User: The target is an Lrp/AsnC family transcriptional regulator from the Rhizobium/Agrobacterium group.

Target sequence: MKPIFVQLRCAPGKTYEVADAIYKTELVSELYSTSGDWDLLLKIYLPEGEEIGKFVNEKIASIAGIERSLTTLTFTAF

Starting nanobody, numbered sequentially: DVQLQASGGGSVQAGGSLRLSCVASQNISKFSYMGWYRQVPGSQRERVALIYGRYIDYAGSVEGRFTISRDNAKNSIYLQMNNLKPEDSAVYYCYAGGPDDYWGQGTQVTVSS

The predicted pose of the binder on its target:
């Protein structure tokens, strides 16, 4: 199964609080802090039949301290 | 390699109850997703109940009647099905998901009017 990637921009000073909340969901395969315009990068595998937008909105973007998110779908792993 | 063994199906009158069990050959704590899907012949497999890490979601048609649970010590998940209706008749499949998806062989549930 191919993953999705979600990049998060967090409110000033909230990145570690957000990362801790995401880690505690136990839904994210990999979680990194990043430089540049985004603060966090998430790698997520979805369950069978899951709607991507609903999953991200309900399980990820709902976490306090997130200002923006960008979801990137994947097609082929090389 | 992960094997899932589902059991507990059978025939029951409408209004009755059944409890499904699914035993995994490996530690279930490593899966992000564990749950139950069902399929009626000629239809696509539909989600019934799913554990998403610390969250639980149910299909609207079973909410309030079905309860999913897990026992990590026994590498098992369960589906308690109460107030069964003829529409609940299907083959029920145990599912474990993450980077890879795994399916049990299924157990038949038949609900008579």
């Amino acid at each position: 199964m191919k993953p999705i990637f979600v990049q998060l921009r967090c409110a000033p000073g909230k990145t570690y609080e957000v990362a801790d909340a995401i880690y505690k969901t136990e839904l994210v395969s990999e979680l990194y802090s990043t430089s540049g315009d985004w603060d966090l990068l998430l790698k997520i595998y979805l369950p069978e039949g899951e709607e991507i937008g609903k999953f991200v909105n309900e399980k990820i973007a709902s976490i306090a301290g997130i200002e923006r998110s960008l979801t990137t779908l994947t097609f082929t792993a090389f | 390699d992960v094997q899932l063994q589902a059991s507990g199906g059978g025939s029951v009158q409408a209004g009755g109850s059944l409890r499904l069990s699914c035993v995994a050959s490996q530690n279930i704590s490593k899966f992000s997703y564990m749950g139950w899907y069902r399929q009626v012949p000629g239809s696509q497999r539909e989600r019934v109940a799913l554990i998403y890490g610390r969250y639980i979601d149910y299909a609207g048609s079973v909410e309030g009647r079905f309860t999913i649970s897990r026992d990590n010590a026994k590498n098992s998940i369960y589906l308690q099905m109460n107030n069964l209706k003829p529409e609940d008749s299907a083959v029920y499949y145990c599912y474990a998901g993450g980077p890879d998806d795994y399916w049990g062989q299924g157990t038949q549930v038949t609900v008579s009017s």

Reply: All structures and binding changes here are computed predictions, not laboratory measurements.

User: What does S32L+Y95R+G98S do to the nanobody in the first round?

Reply: Predicted affinity falls sharply, so the starting design remains the reference, the best so far. Binder Tyr95 originally rests against target Pro47 and Glu48 and hydrogen-bonds to the Glu48 backbone, while binder Ser32 and Gly98 only graze the target. The variant cannot be placed reliably. Losing the tyrosine is a plausible cause, but the edits are not separated.

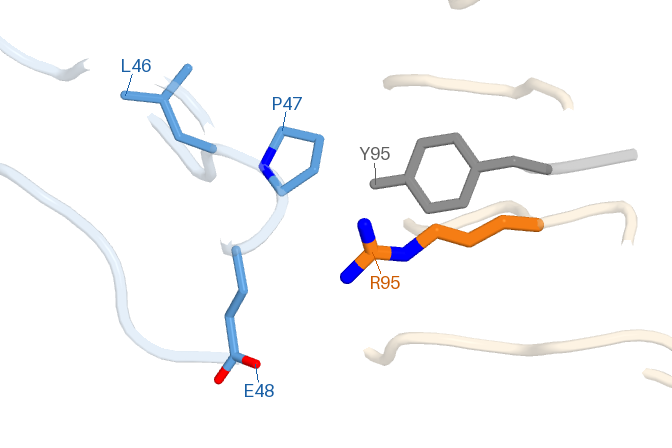
Y95R beside target Leu46, Pro47 and Glu48, with the old side chain gray, the new one orange and target residues blue. The close-ups each come from a single predicted structure, whose polar contacts are dashed; the description keeps to bonds found in a majority of the models.

User: What about S32T+P99K?

Reply: Predicted affinity rises, and this becomes the reference. Binder Thr32, a methyl group larger than serine, settles against target Leu27. Binder Lys99 keeps proline's contact with target Tyr45, while binder Tyr55 loses target Thr25. Added nonpolar contact or a more flexible CDR3 could explain the gain.

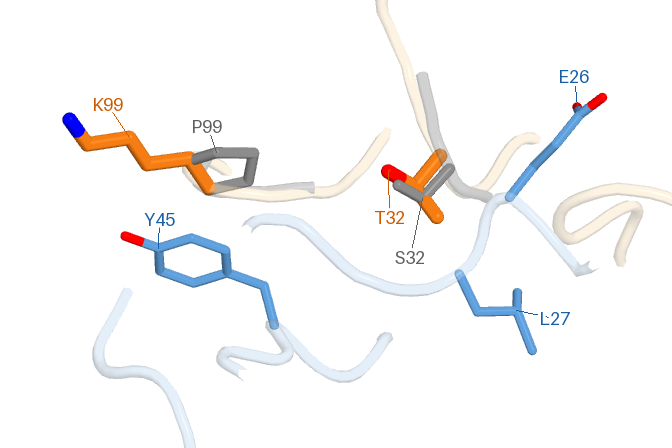
S32T+P99K with target Glu26, Leu27 and Tyr45.

User: And Y95R+K99P on that reference?

Reply: There is a large fall in predicted affinity. Binder Arg95 still meets target Pro47 but lacks tyrosine's contact and hydrogen bond with Glu48. Binder Pro99 gains a backbone hydrogen bond to target Met1, yet binder Tyr33 lets go of target Tyr45. The losses apparently outweigh the gains.

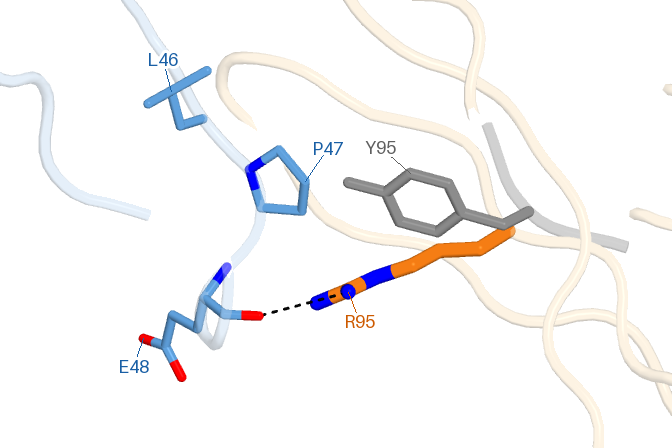
Y95R with target Leu46, Pro47 and Glu48.

User: How does Y33F+G53A+Y95D fare?

Reply: Predicted affinity falls steeply, and no dependable pose emerges. Phenylalanine lacks the hydroxyl that binder Tyr33 offers to the target Tyr45 backbone. Binder Asp95 would also replace an aromatic ring with a negative charge near target Glu48, and binder Ala53 adds bulk near target Glu26. Any of these could contribute.

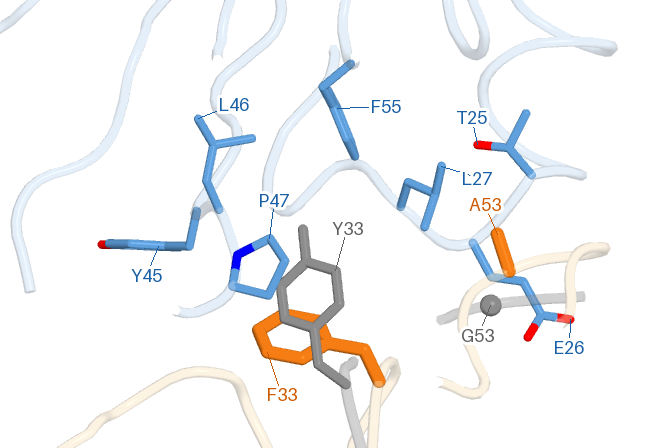
Y33F+G53A laid onto the reference pose, near target Glu26, Leu27, Tyr45 and Pro47.

User: What happens with G53L+D101F?

Reply: Predicted affinity falls a long way. Binder Leu53 reaches target Glu26, and binder Phe101 touches target Met1 while removing an acid near target Glu48. Those changes look helpful, but binder Arg47 loses its hydrogen bond to the target Glu48 backbone, and binder Tyr52 leaves target Phe55. The larger side chains may disturb the fit elsewhere.

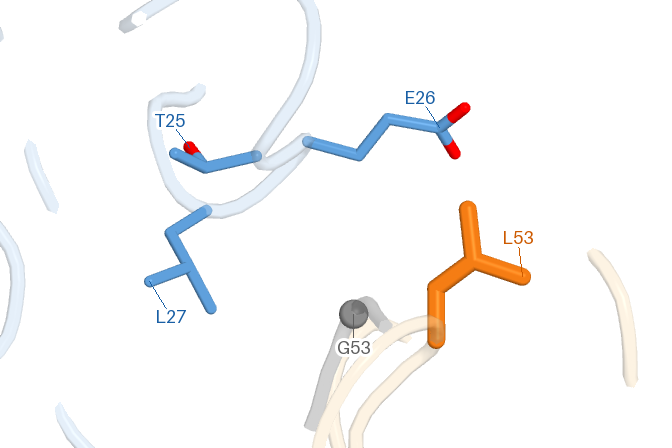
G53L with target Thr25, Glu26 and Leu27.

User: And Y55E+Y95H+D100S?

Reply: This round brings a steep fall in predicted affinity, with the binding geometry left uncertain. In the reference, binder Tyr55 lies against target Leu27 and Lys59, whereas binder Asp100 hardly reaches the target. Glutamate might suit the lysine but is a poor partner for leucine, and histidine may not reproduce the backbone bond from binder Tyr95.

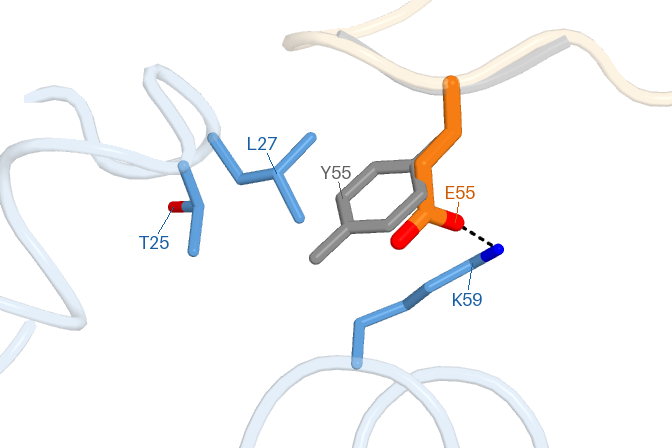
Y55E with target Thr25, Leu27 and Lys59.

User: What does Y55V+Y95L give?

Reply: Predicted affinity falls far below the reference. Binder Val55 retains contact with target Leu27 and Lys59, but binder Leu95 only brushes target Pro47 and loses Glu48. Binder Tyr33 and Arg47 also lose their bonds to the target backbone. Hydrophobicity alone seems insufficient to replace this pair of tyrosines.

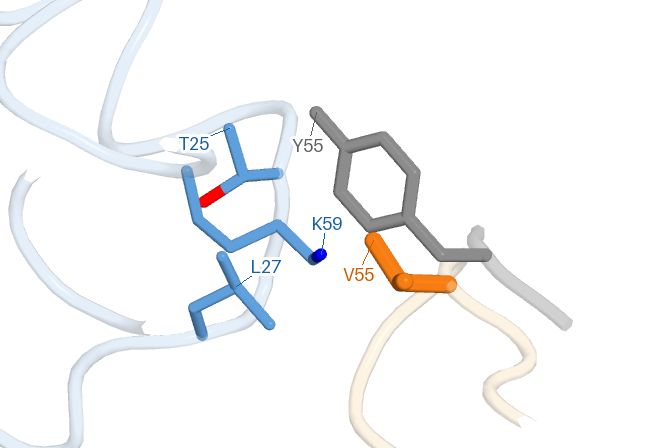
Y55V with target Thr25, Leu27 and Lys59.

User: How about T32S+Y52F+D100K?

Reply: Predicted affinity rises, making this the new reference. Binder Tyr52 touches target Leu27, Phe55 and Lys59, hydrogen-bonding to the lysine. Phe52 gives up Lys59 and nestles among target Leu27, Leu46, Pro47 and Phe55, a nonpolar patch that plausibly prefers a ring without a hydroxyl.

Binder Arg54 gains a backbone bond to target Thr25, and binder Tyr33 switches its hydrogen bond from the backbone of target Tyr45 to that of Leu46. Binder Ser32 and Lys100 make no persistent contact, but Y52F is not isolated and cannot take sole credit.

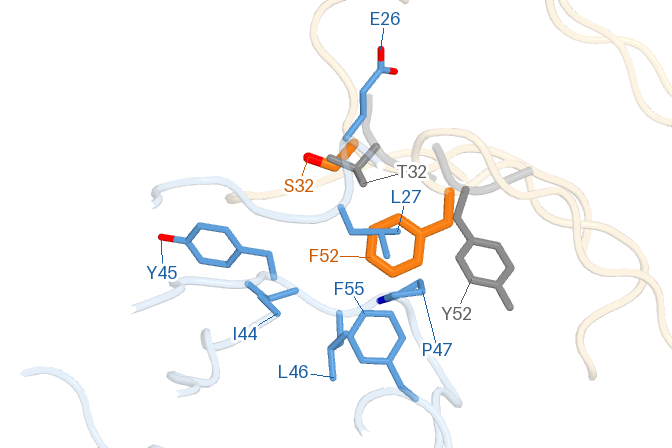
T32S+Y52F with target residues including Leu27, Leu46, Pro47 and Phe55.

User: What follows from F52R+R54L?

Reply: Predicted affinity falls heavily, and the variant has no trustworthy placement. Binder Arg52 would bring a charge into the nonpolar patch that phenylalanine occupies. Binder Leu54 also removes a positive side chain beside target Glu26, so both edits are suspects.

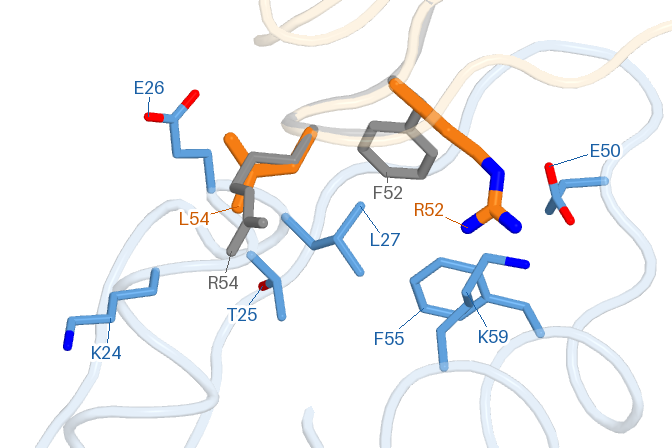
F52R+R54L laid onto the reference pose, near target Thr25, Glu26, Leu27 and Phe55.

User: And L50I+Y95N?

Reply: The fall in predicted affinity is large. Binder Leu50 and Tyr95 both lean on target Pro47 in the reference. Different branching at one position and a short amide at the other may undo that fit, though there is no reliable pose to confirm it.

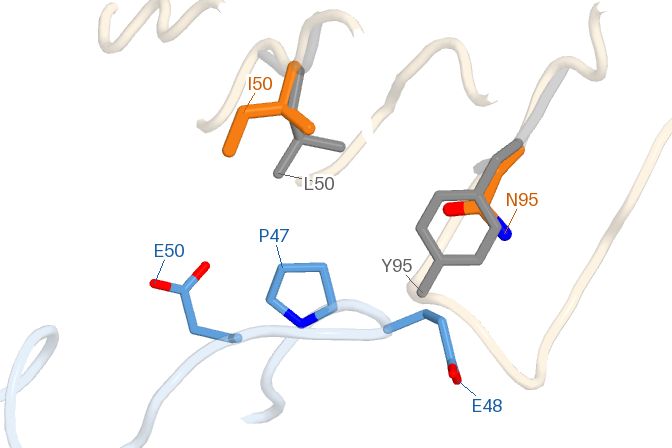
L50I+Y95N laid onto the reference pose, near target Pro47, Glu48 and Glu50.

User: How does F52W+G53D+Y55F compare?

Reply: Predicted affinity falls sharply, leaving the new contacts unresolved. Binder Trp52 may be too large for phenylalanine's niche, binder Asp53 would put an acid near target Glu26, and binder Phe55 drops a hydroxyl from the ring beside target Lys59. Their separate effects are unknown.

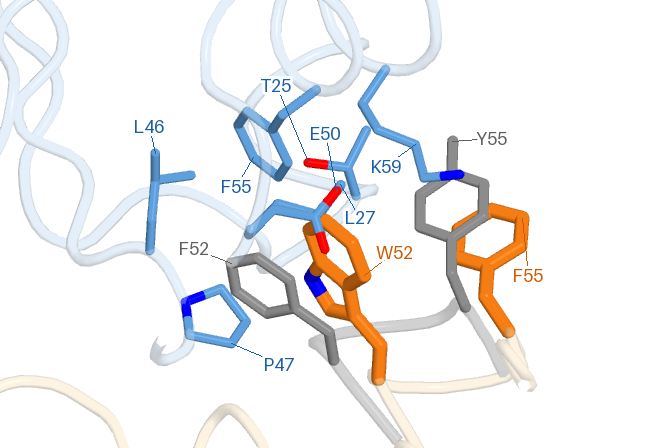
F52W+Y55F with target residues including Leu27, Pro47, Phe55 and Lys59.

User: What about F52L+Y95L+K99R?

Reply: Predicted affinity falls. Binder Leu52 keeps much of the nonpolar patch but loses target Pro47, which binder Leu95 only skims. The hydrogen bonds from binder positions 37 and 95 to the target Glu48 backbone disappear. Binder Arg99 gains a backbone bond to target Met1 but sits near the like charge of target Lys43. A new salt bridge from binder Asp57 to target Lys59 apparently cannot compensate.

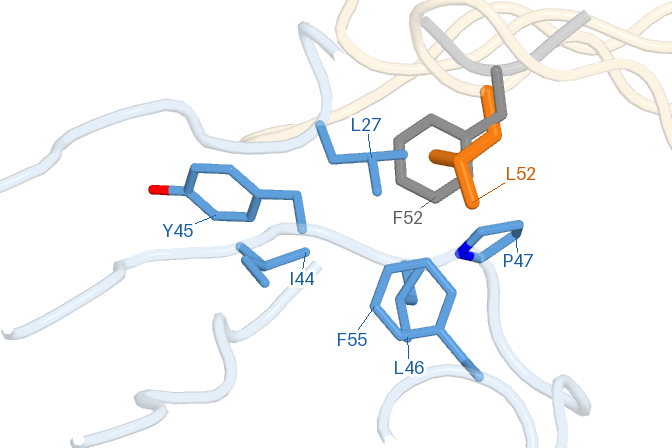
F52L with target residues including Leu27, Leu46, Pro47 and Phe55.

User: And F52M+R54N?

Reply: Here too predicted affinity falls. Of phenylalanine's partners, binder Met52 retains only target Phe55. Binder Asn54 bonds to the target Lys24 backbone, giving up arginine's contacts with Thr25 and Glu26. A flexible methionine seems to cover the patch less well than a ring, although either edit could be responsible.

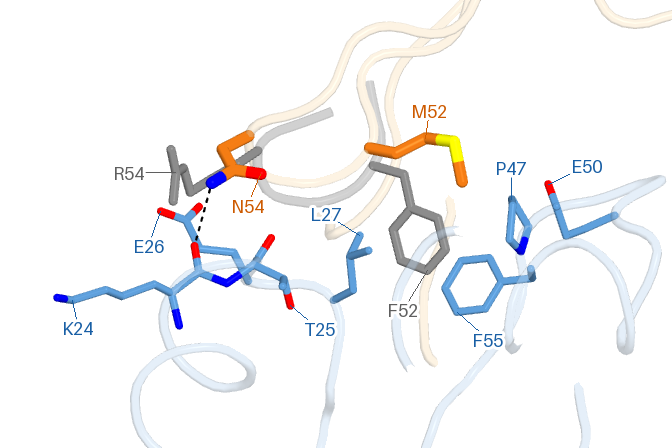
F52M+R54N with target residues including Lys24, Thr25, Glu26 and Phe55.

User: What comes of L50F+G53S+D101S?

Reply: Predicted affinity falls greatly, with no well-defined pose. Binder Phe50 might crowd target Pro47 where leucine fits, and binder Ser53 might strain a loop suited to glycine. Binder Asp101 has little target contact to lose.

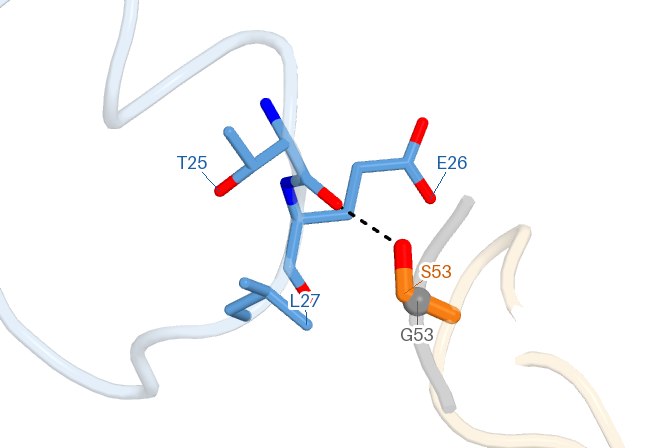
G53S with target Thr25, Glu26 and Leu27.

User: What does Y95R+K99P do on the current reference?

Reply: Once again, predicted affinity falls steeply. This time binder Arg95 forms a salt bridge with target Glu48, and binder Pro99 again bonds to the target Met1 backbone. However, the hydrogen bonds from binder positions 33, 37 and 95 to the target backbone are gone. Pairing charges appears a poor exchange for that network.

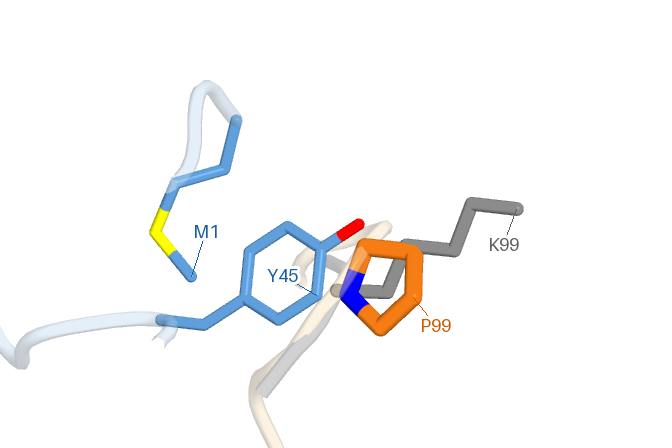
K99P with target Met1 and Tyr45.

User: And Y33A+R54N+Y55G?

Reply: Predicted affinity falls by a wide margin. Binder Ala33 keeps only target Pro47, losing Tyr45 and Leu46, while binder Gly55 abandons target Thr25, Leu27 and Lys59. Binder Asn54 preserves the backbone bond to target Thr25 and adds a bond to Lys24, so the missing rings are the likelier cause.

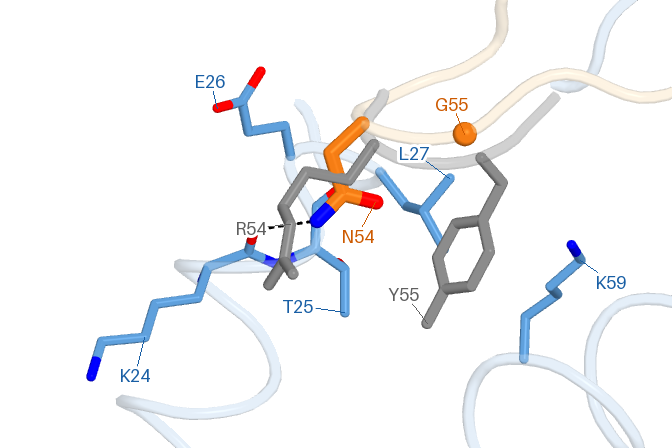
R54N+Y55G with target Lys24, Thr25, Glu26, Leu27 and Lys59.

User: Which design is best overall, and what does this target want?

Reply: The reference from round eight is best, with predicted affinity far above the start. Since binder position 32 returns to serine, its net edits are Y52F+P99K+D100K.

Final sequence: DVQLQASGGGSVQAGGSLRLSCVASQNISKFSYMGWYRQVPGSQRERVALIFGRYIDYAGSVEGRFTISRDNAKNSIYLQMNNLKPEDSAVYYCYAGGKKDYWGQGTQVTVSS

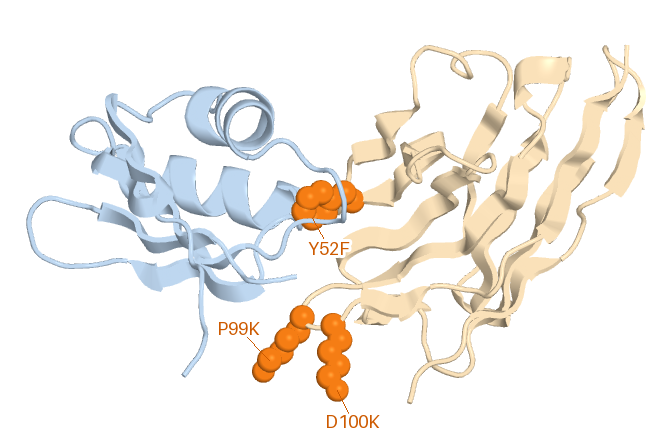
The final complex, with the target pale blue, the binder pale orange and the side chains of Y52F+P99K+D100K as orange spheres.

The predictions favor a binder that grips the target's Tyr45 to Glu48 stretch through close packing and hydrogen bonds to its backbone. Binder Tyr33, Tyr37 and Tyr95 supply both, supported by Leu50, Lys99 and Trp103. Binder Arg47 adds a bond to that backbone and a salt bridge to target Glu50.

In CDR2, they favor phenylalanine at binder position 52 against target Leu27, Leu46, Pro47 and Phe55. Next to it, they favor binder Gly53, Arg54 and Tyr55 along the target's Thr25 to Leu27 segment.

They disfavor replacing binder Tyr95, enlarging Gly53, stripping the rings from positions 33 and 55, or making position 52 charged, bulkier or nonaromatic. Because every round combines edits, these preferences for individual positions remain inferences.